# Side-chain replacements in a minibinder against a FliN-like protein

The target is a bacterial flagellar motor switch protein FliN-like C-terminal domain-containing protein.

Target sequence: MTSREDVARAMAFFESCEDISLLHELIGEVAPRARRLIANLLSGGNEDAIPPPASIRSARAAASRDEAIRTLRQVDDFALLQVLARCIGQRIEAIEIAASADFPEGVRVTVPGPAGRVSGAVEATGTVLCVRLDNGETWEGPPSSARLETAP

Starting binder sequence: SVRDLLREALRDYDEAEALIKAQGNPQAGIEVLLLALDALAVVETSGDEEEKARALRDFIEAMKRELAILRERERERRAR

The predicted pose of the binder on its target:
Amino acid sequence: MTSREDVARAMAFFESCEDISLLHELIGEVAPRARRLIANLLSGGNEDAIPPPASIRSARAAASRDEAIRTLRQVDDFALLQVLARCIGQRIEAIEIAASADFPEGVRVTVPGPAGRVSGAVEATGTVLCVRLDNGETWEGPPSSARLETAP
Amino acid sequence: SVRDLLREALRDYDEAEALIKAQGNPQAGIEVLLLALDALAVVETSGDEEEKARALRDFIEAMKRELAILRERERERRAR
Repeated sequence: MTSREDVARAMAFFESCEDISLLHELIGEVAPRARRLIANLLSGGNEDAIPPPASIRSARAAASRDEAIRTLRQVDDFALLQVLARCIGQRIEAIEIAASADFPEGVRVTVPGPAGRVSGAVEATGTVLCVRLDNGETWEGPPSSARLETAP
Repeated sequence: SVRDLLREALRDYDEAEALIKAQGNPQAGIEVLLLALDALAVVETSGDEEEKARALRDFIEAMKRELAILRERERERRAR
């Protein structure tokens, strides 16, 4: 029941979304959905469905948070899913690139661990941050999850 | 055939996803997903079997380049 207008409104929400945890959660939900769609194509999927053009512009008025999430979760058309996934992925990349600037090699950070935040030093910087933890283990994850150890 | 190319694409996608998960590399995961979706959009919309096959071959070629990088990173990670 997902319309092109619903997708355009959801794009407007995602393009300006600052909740990086939400964006990572949502993009992580797309991968298994894409895999299921591949499996459907292998079993003789619906070749009569002609999806809309891939280029959909975001709407002037954004969907609400709940509406945008619902739109993403309800879309079952590859072309529409692709548009939303690209939009979310591009937003994540922009946020993580900006966040990575605070974490050059050698910088002391805390990162999430199973019993709370754990300390370490950055070994590699990029859209994936690699941290050598004080307990001898290695943490790899998004720069947005890290905090400077000495930040106020 | 398109079916055979889809099977190869799925195998490469699954291997890349497993390596990305092991390495904690969510940005590589996003890139791999978007490459897959681009190819699948062509497969689903095209009425031309050769166009579908070209899209899947291009995807598989791009995936093999990414897999080479991911495999090398995995060897380095295990060597530590």

All structures and binding outcomes here are computed predictions, not measurements.

1. Binder Y13 grazes target A31, and binder A41 grazes target Q82. Does the starting design's binding survive Y13F and A41V intact? Yes, and it is predicted to improve greatly, so both carry forward. F13 rests against target A31, and V41 against target F78 and Q82. Closer nonpolar packing probably helps, though neither replacement can be credited alone.

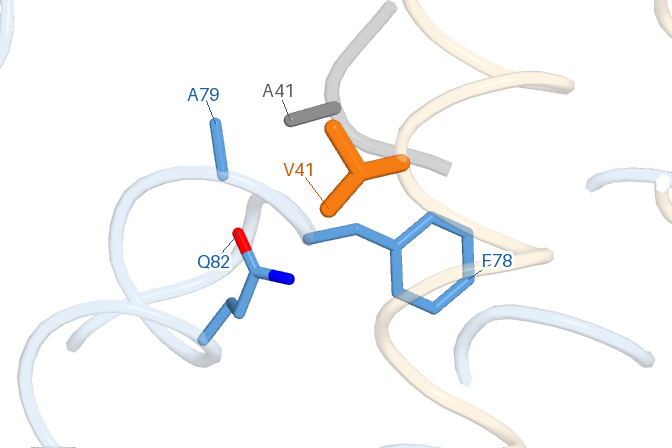
A41V beside target F78, A79 and Q82, with the old side chain gray, the new one orange and target residues blue. These views use one predicted model apiece and draw its polar contacts as dashes; a bond that most other predictions lack is treated as absent in the text.

2. Binder loop residue S46 brushes target A49, while binder R80 meets target E137. What consequence do S46F and R80H have for binding? Predicted binding becomes much weaker, and both are dropped. The variant has no reliable modelled placement, so contacts cannot explain the loss.

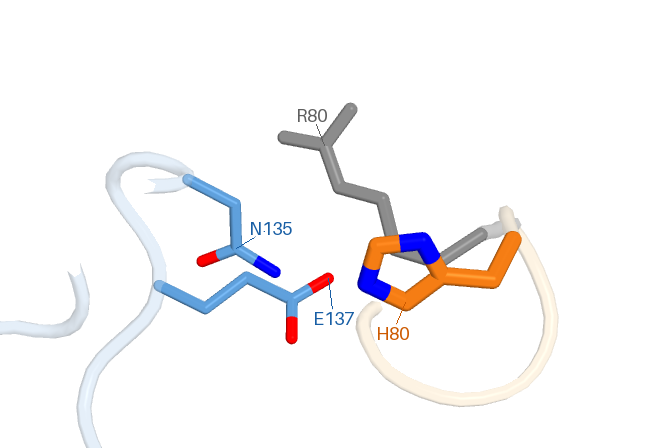
R80H near target N135 and E137, with the variant overlaid on the earlier design's pose.

3. Binder V41, in helix 2, lies against target F78 and Q82. Would the V41S variant bind less well than the best design so far? Yes, far less well in the prediction, so valine stays. Serine only skims target Q82, suggesting that a small polar group suits this largely nonpolar patch poorly.

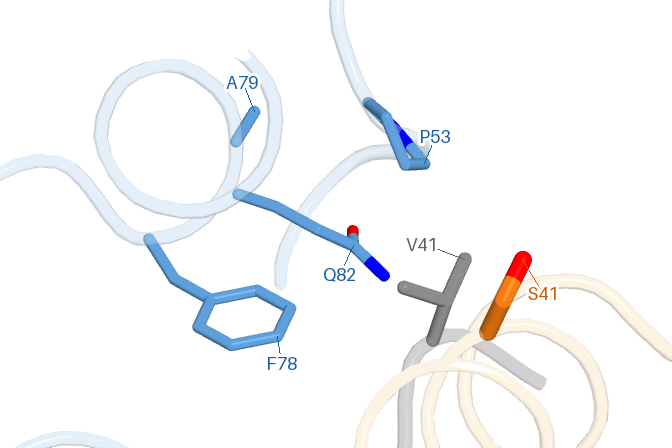
V41S with target P53, F78, A79 and Q82.

4. Binder loop residue N25 touches target E140, and binder T45 just reaches target A49, P51 and P52. Do N25K and T45M cost anything in binding? Yes, much predicted binding is lost, and neither is kept. K25 forms a salt bridge with target E140, while M45 brushes target P52 and P53. These contacts leave the loss unexplained.

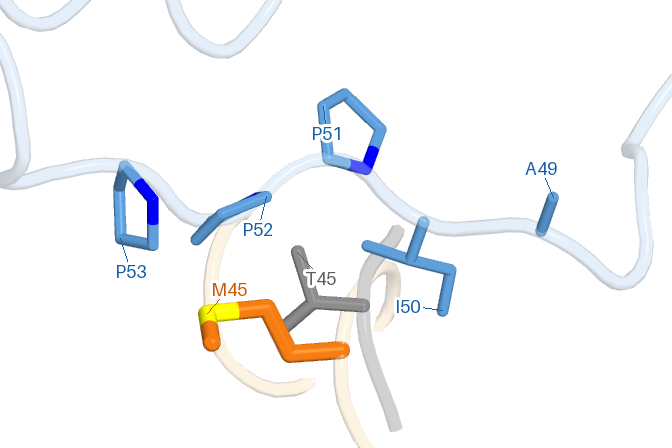
T45M beside target A49, I50, P51, P52 and P53.

5. Binder L33, in helix 2, nestles against target I27, V30 and A31. Does binding survive L33M intact? No, it is predicted to weaken, so leucine stays. Methionine keeps target I27 and V30 but loses A31; branched leucine may fill this hydrophobic patch better.

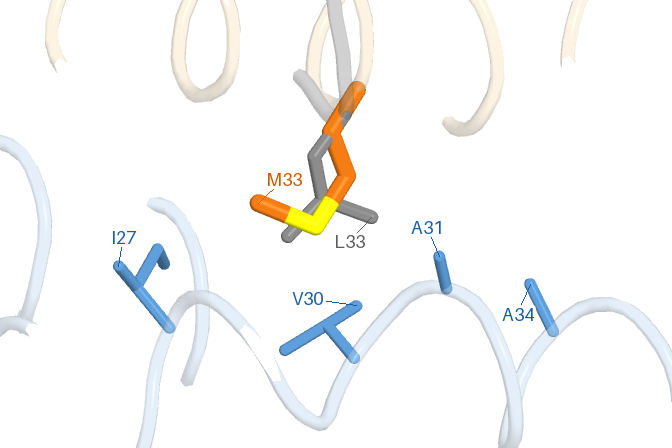
L33M among target I27, V30, A31 and A34.

6. Binder L37 touches target Q82, and binder E44 hydrogen-bonds to the backbone of target F78 and A79. What do L37Y and E44D do to binding? Computed binding becomes far weaker, and both are discarded. No dependable complex emerges. Tyrosine may be too bulky, or aspartate too short to reach that backbone.

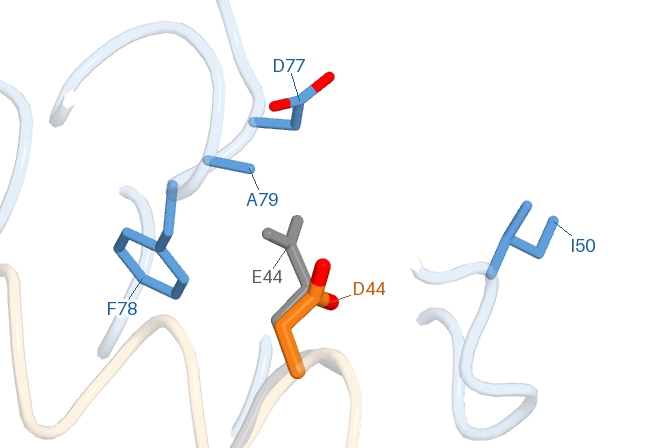
E44D near target I50, D77, F78 and A79, with the variant overlaid on the earlier design's pose.

7. Binder R3, in helix 1, touches target L42 and hydrogen-bonds to its backbone; binder A68, in helix 3, has no lasting target contact. Would the variant with R3K and A68P bind less well than the best design so far? No, it is predicted to bind better, and both carry forward. K3 meets target L42 without the hydrogen bond, and P68 stays off the interface. The contacts offer no clear explanation, and proline usually strains a helix.

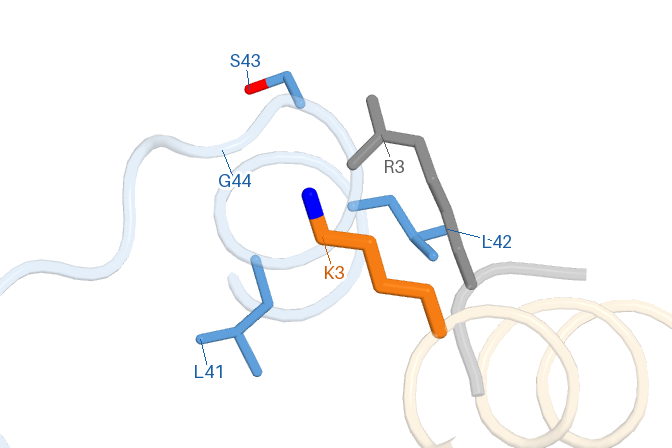
R3K beside target L41, L42, S43 and G44.

8. Binder L6 lies against target L41 and L42, and binder L40 against target I38 and F78. Do L6F and L40R cost any binding? Yes, the predicted loss is large, so both leucines stay. The variant cannot be placed reliably. Burying a charge among hydrophobic residues is a plausible cause, though phenylalanine's bulk may contribute.

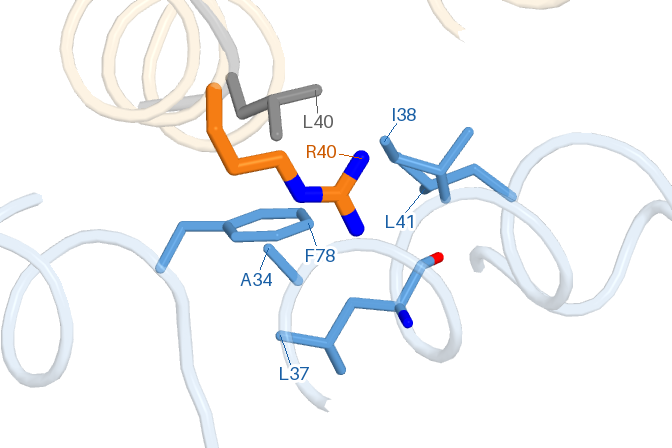
L40R near target I38, L41 and F78, with the variant overlaid on the earlier design's pose.

9. Binder N25 now touches target V128, and binder P26, starting helix 2, touches target H24 and P142. Does binding survive N25D and P26S intact? Yes, it is predicted to stay about the same, and the pair is not adopted. D25 only grazes target V128, and S26 target H24, suggesting that the original contacts contribute little.

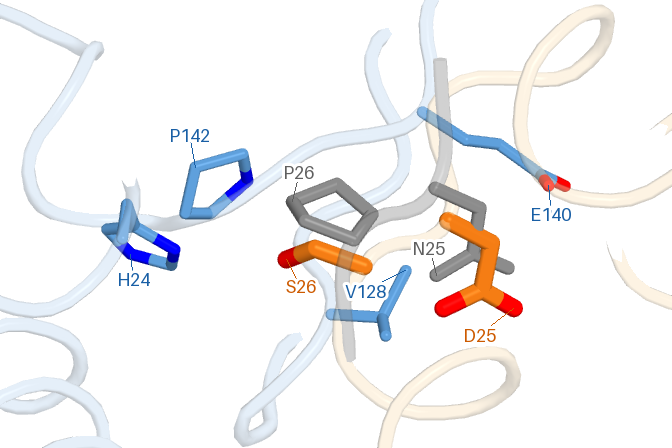
P26S and N25D with target H24, V128, E140 and P142.

10. Binder D14 forms a salt bridge with target R35, and binder V43 skims target L41. What consequence do D14L and V43L have for binding? Predicted binding becomes weaker, and neither is kept. L43 settles against target L41, but L14 hardly reaches target R35. The lost charge pair probably outweighs the added packing.

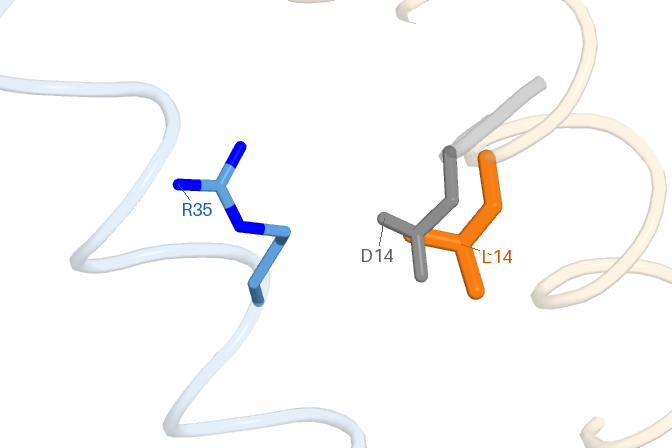
D14L opposite target R35.

11. Binder V41 contacts target F78, A79 and Q82, and binder T45 contacts target P52. Would the variant with V41T and T45L bind less well than the best design so far? Yes, less well by prediction, so both are dropped. L45 still meets target P52, while T41 touches target A79 and hydrogen-bonds to the backbone of target F78. As with serine, a hydroxyl here may be unfavorable, though its effect is not isolated.

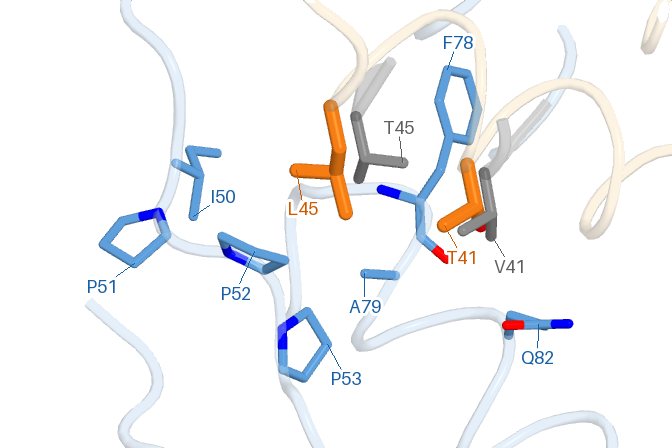
T45L and V41T near target P52, F78, A79 and Q82.

12. Binder L34, in helix 2, rests on target A85 and R86. Does L34I cost anything in binding? Yes, predicted binding falls, so leucine stays. Isoleucine touches the same residues, so the cause is unclear; its branching near the backbone may fit less comfortably.

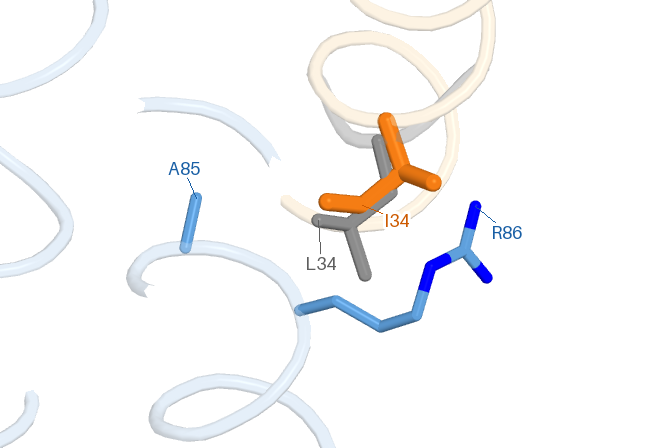
L34I against target A85 and R86.

13. Binder F13, in helix 1, leans on target A31. Does binding survive F13I intact? Yes, and it is predicted to improve, so I13 carries forward. Isoleucine keeps that contact, while binder E17 gains target A31 and P32, and binder L6 gains target I38. Although some contacts elsewhere disappear, the smaller side chain may let helix 1 sit closer.

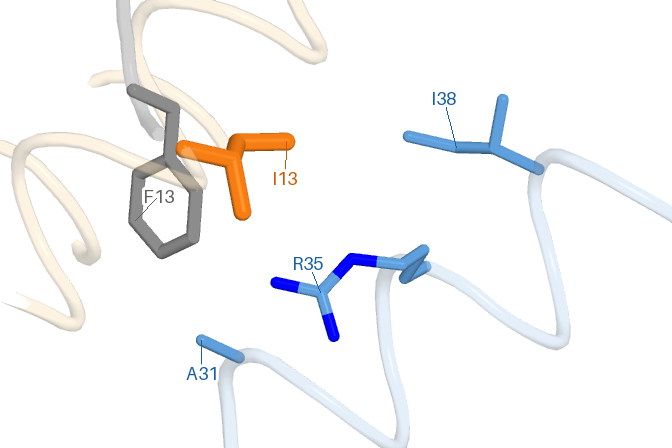
F13I with target A31, R35 and I38.

14. Binder P26 touches target H24, while binder Q27 only brushes target I92, E93, E96 and T127. How do P26I and Q27R affect binding? Predicted binding becomes stronger, and both carry forward. I26 keeps target H24, R27 hydrogen-bonds to target T127, and binder E44 gains a backbone hydrogen bond with target I50. Together, the replacements may seat both ends of helix 2 better.

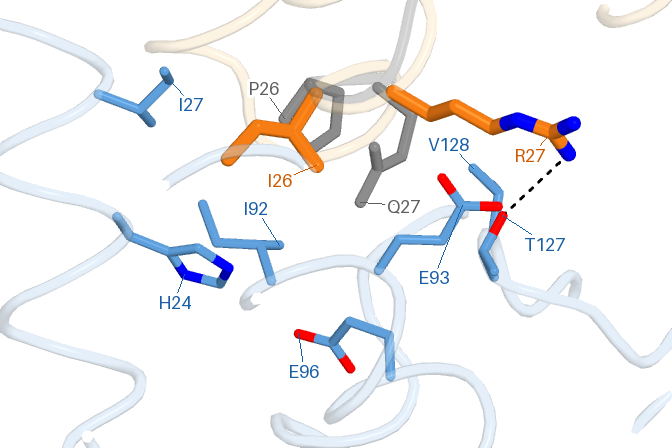
Q27R and P26I near target H24, I92, E93, E96 and T127.

15. Binder L10 lies against target R35 and I38, and binder V41 against target F78, A79 and Q82. Would the variant with L10E and V41A bind less well than the best design so far? No, it is expected to bind about as well, though it is not adopted. E10 keeps both partners, while A41 keeps only target A79. Position 41 may need nonpolar character more than size, unless E10 offsets a loss.

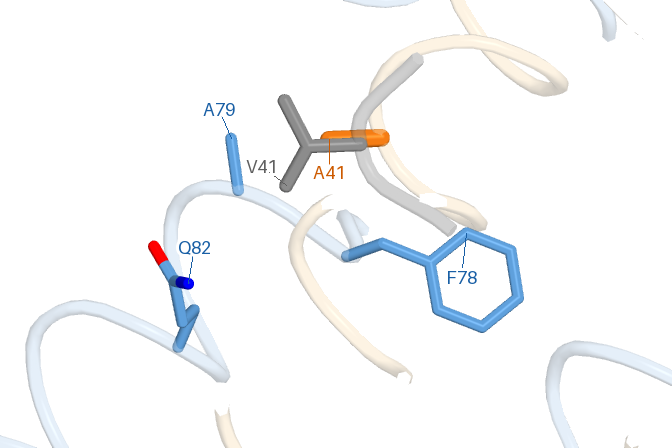
V41A beside target F78, A79 and Q82.

16. Binder I26 meets target H24, and binder T45 meets target P52. Do I26M and T45G cost any binding? No, predicted binding roughly holds, and the best design so far is unchanged. M26 still touches target H24, while G45 has no stable partner, suggesting that the contact with target P52 is dispensable.

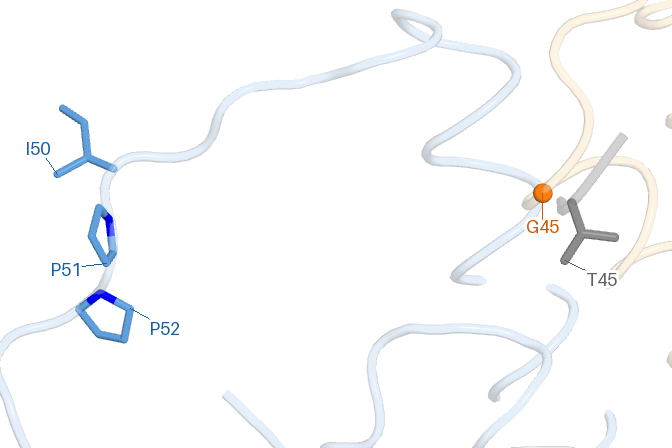
T45G beside target I50, P51 and P52.

17. Binder loop residue Q23 skims target G141 and P142, and binder L40 sits against target I38 and F78. Does binding survive Q23F and L40K intact? No, it is predicted to weaken sharply, and both are discarded. No trustworthy bound arrangement emerges. Charge at position 40 is again a suspect, though again not tested alone.

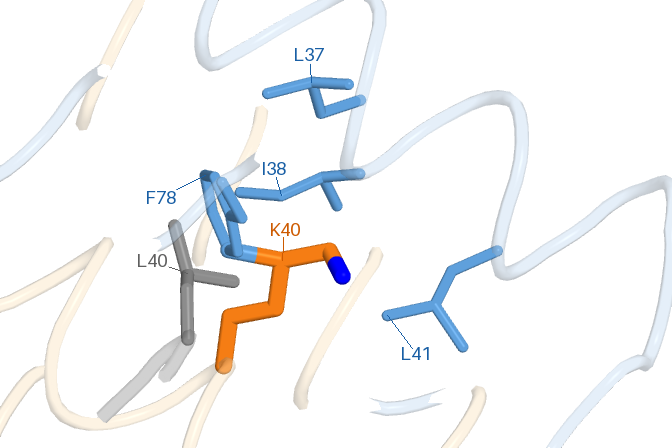
L40K near target L37, I38, L41 and F78.

18. Binder L34 contacts target A85 and R86, and binder T45 contacts target P52. What consequence do L34Y and T45S have for binding? Essentially none is predicted, and neither is adopted. Y34 keeps only target R86, and S45 keeps target P52. An aromatic ring lying along arginine may substitute for leucine's packing.

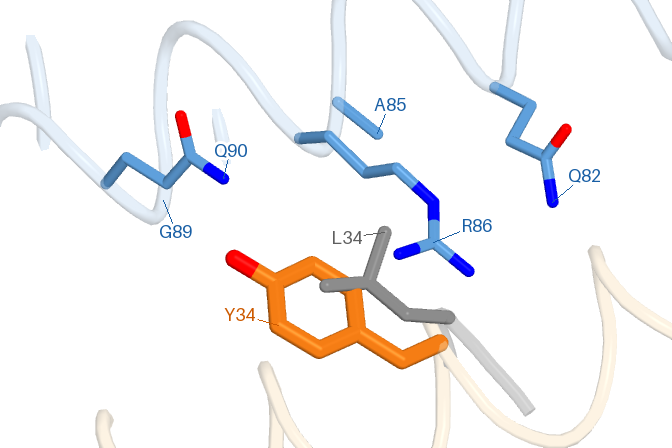
L34Y with target Q82, A85, R86, G89 and Q90.

19. Binder I30 touches target I27 and G89, and binder E44 hydrogen-bonds to the backbone of target I50, F78 and A79. Would the variant with I30F and E44D bind less well than the best design so far? Yes, far less well in the prediction, so neither is kept. F30 shifts onto target A85, R86 and G89, while D44 loses those hydrogen bonds yet remains near negatively charged target D77. Aspartate's shorter reach, phenylalanine's bulk or both may be responsible.

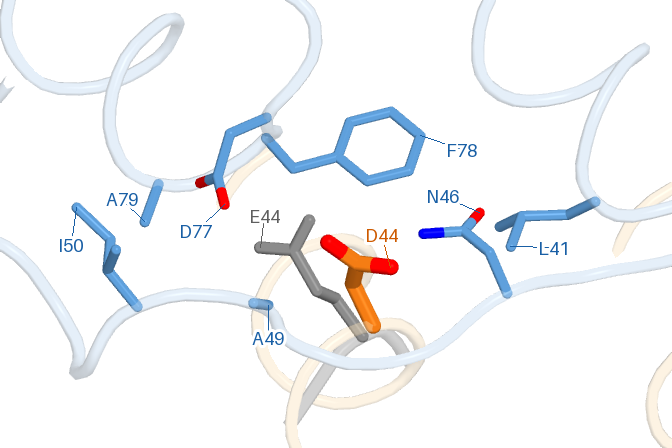
E44D near target I50, D77, F78 and A79.

The best design overall is variant 14, predicted to bind far better than the start. It carries R3K, Y13I, P26I, Q27R, A41V and A68P.

Final binder sequence: SVKDLLREALRDIDEAEALIKAQGNIRAGIEVLLLALDALVVVETSGDEEEKARALRDFIEAMKRELPILRERERERRAR

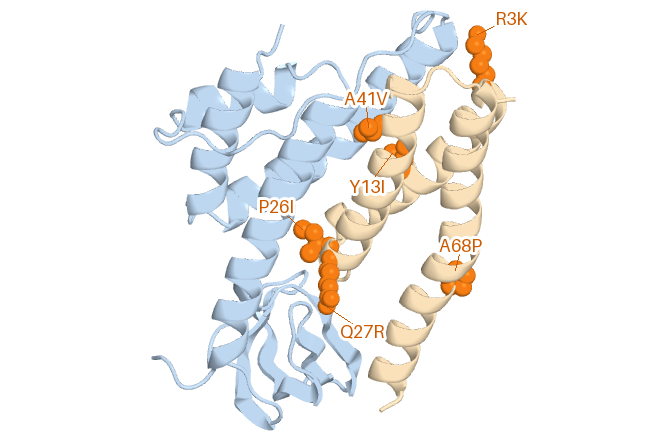
The whole final complex, with the target pale blue, the binder pale orange and side chains that differ from the start as orange spheres.

The predictions favor a nonpolar face on binder helix 2: isoleucine at 30, leucines at 33, 34, 37 and 40, and a small nonpolar residue such as valine at 41. This face covers target I27, V30, I38, F78, Q82 and A85. On binder helix 1, they favor keeping L6 against target I38, L41 and L42, and prefer isoleucine to phenylalanine at 13, opposite target A31.

Around this core, they favor binder D14 paired with target R35, binder E44 reaching the backbone of target F78 and A79, and binder I26 and R27 together beside target H24 and T127. Binder positions 10 and 45 appear to tolerate some change. The predictions argue against serine at binder position 41, methionine at 33 and isoleucine at 34. Less certainly, because the evidence comes from paired replacements, they also disfavor positive charge at 40, threonine at 41, aspartate at 44, loss of the acid at 14, and aromatic bulk at 6, 30 or 37.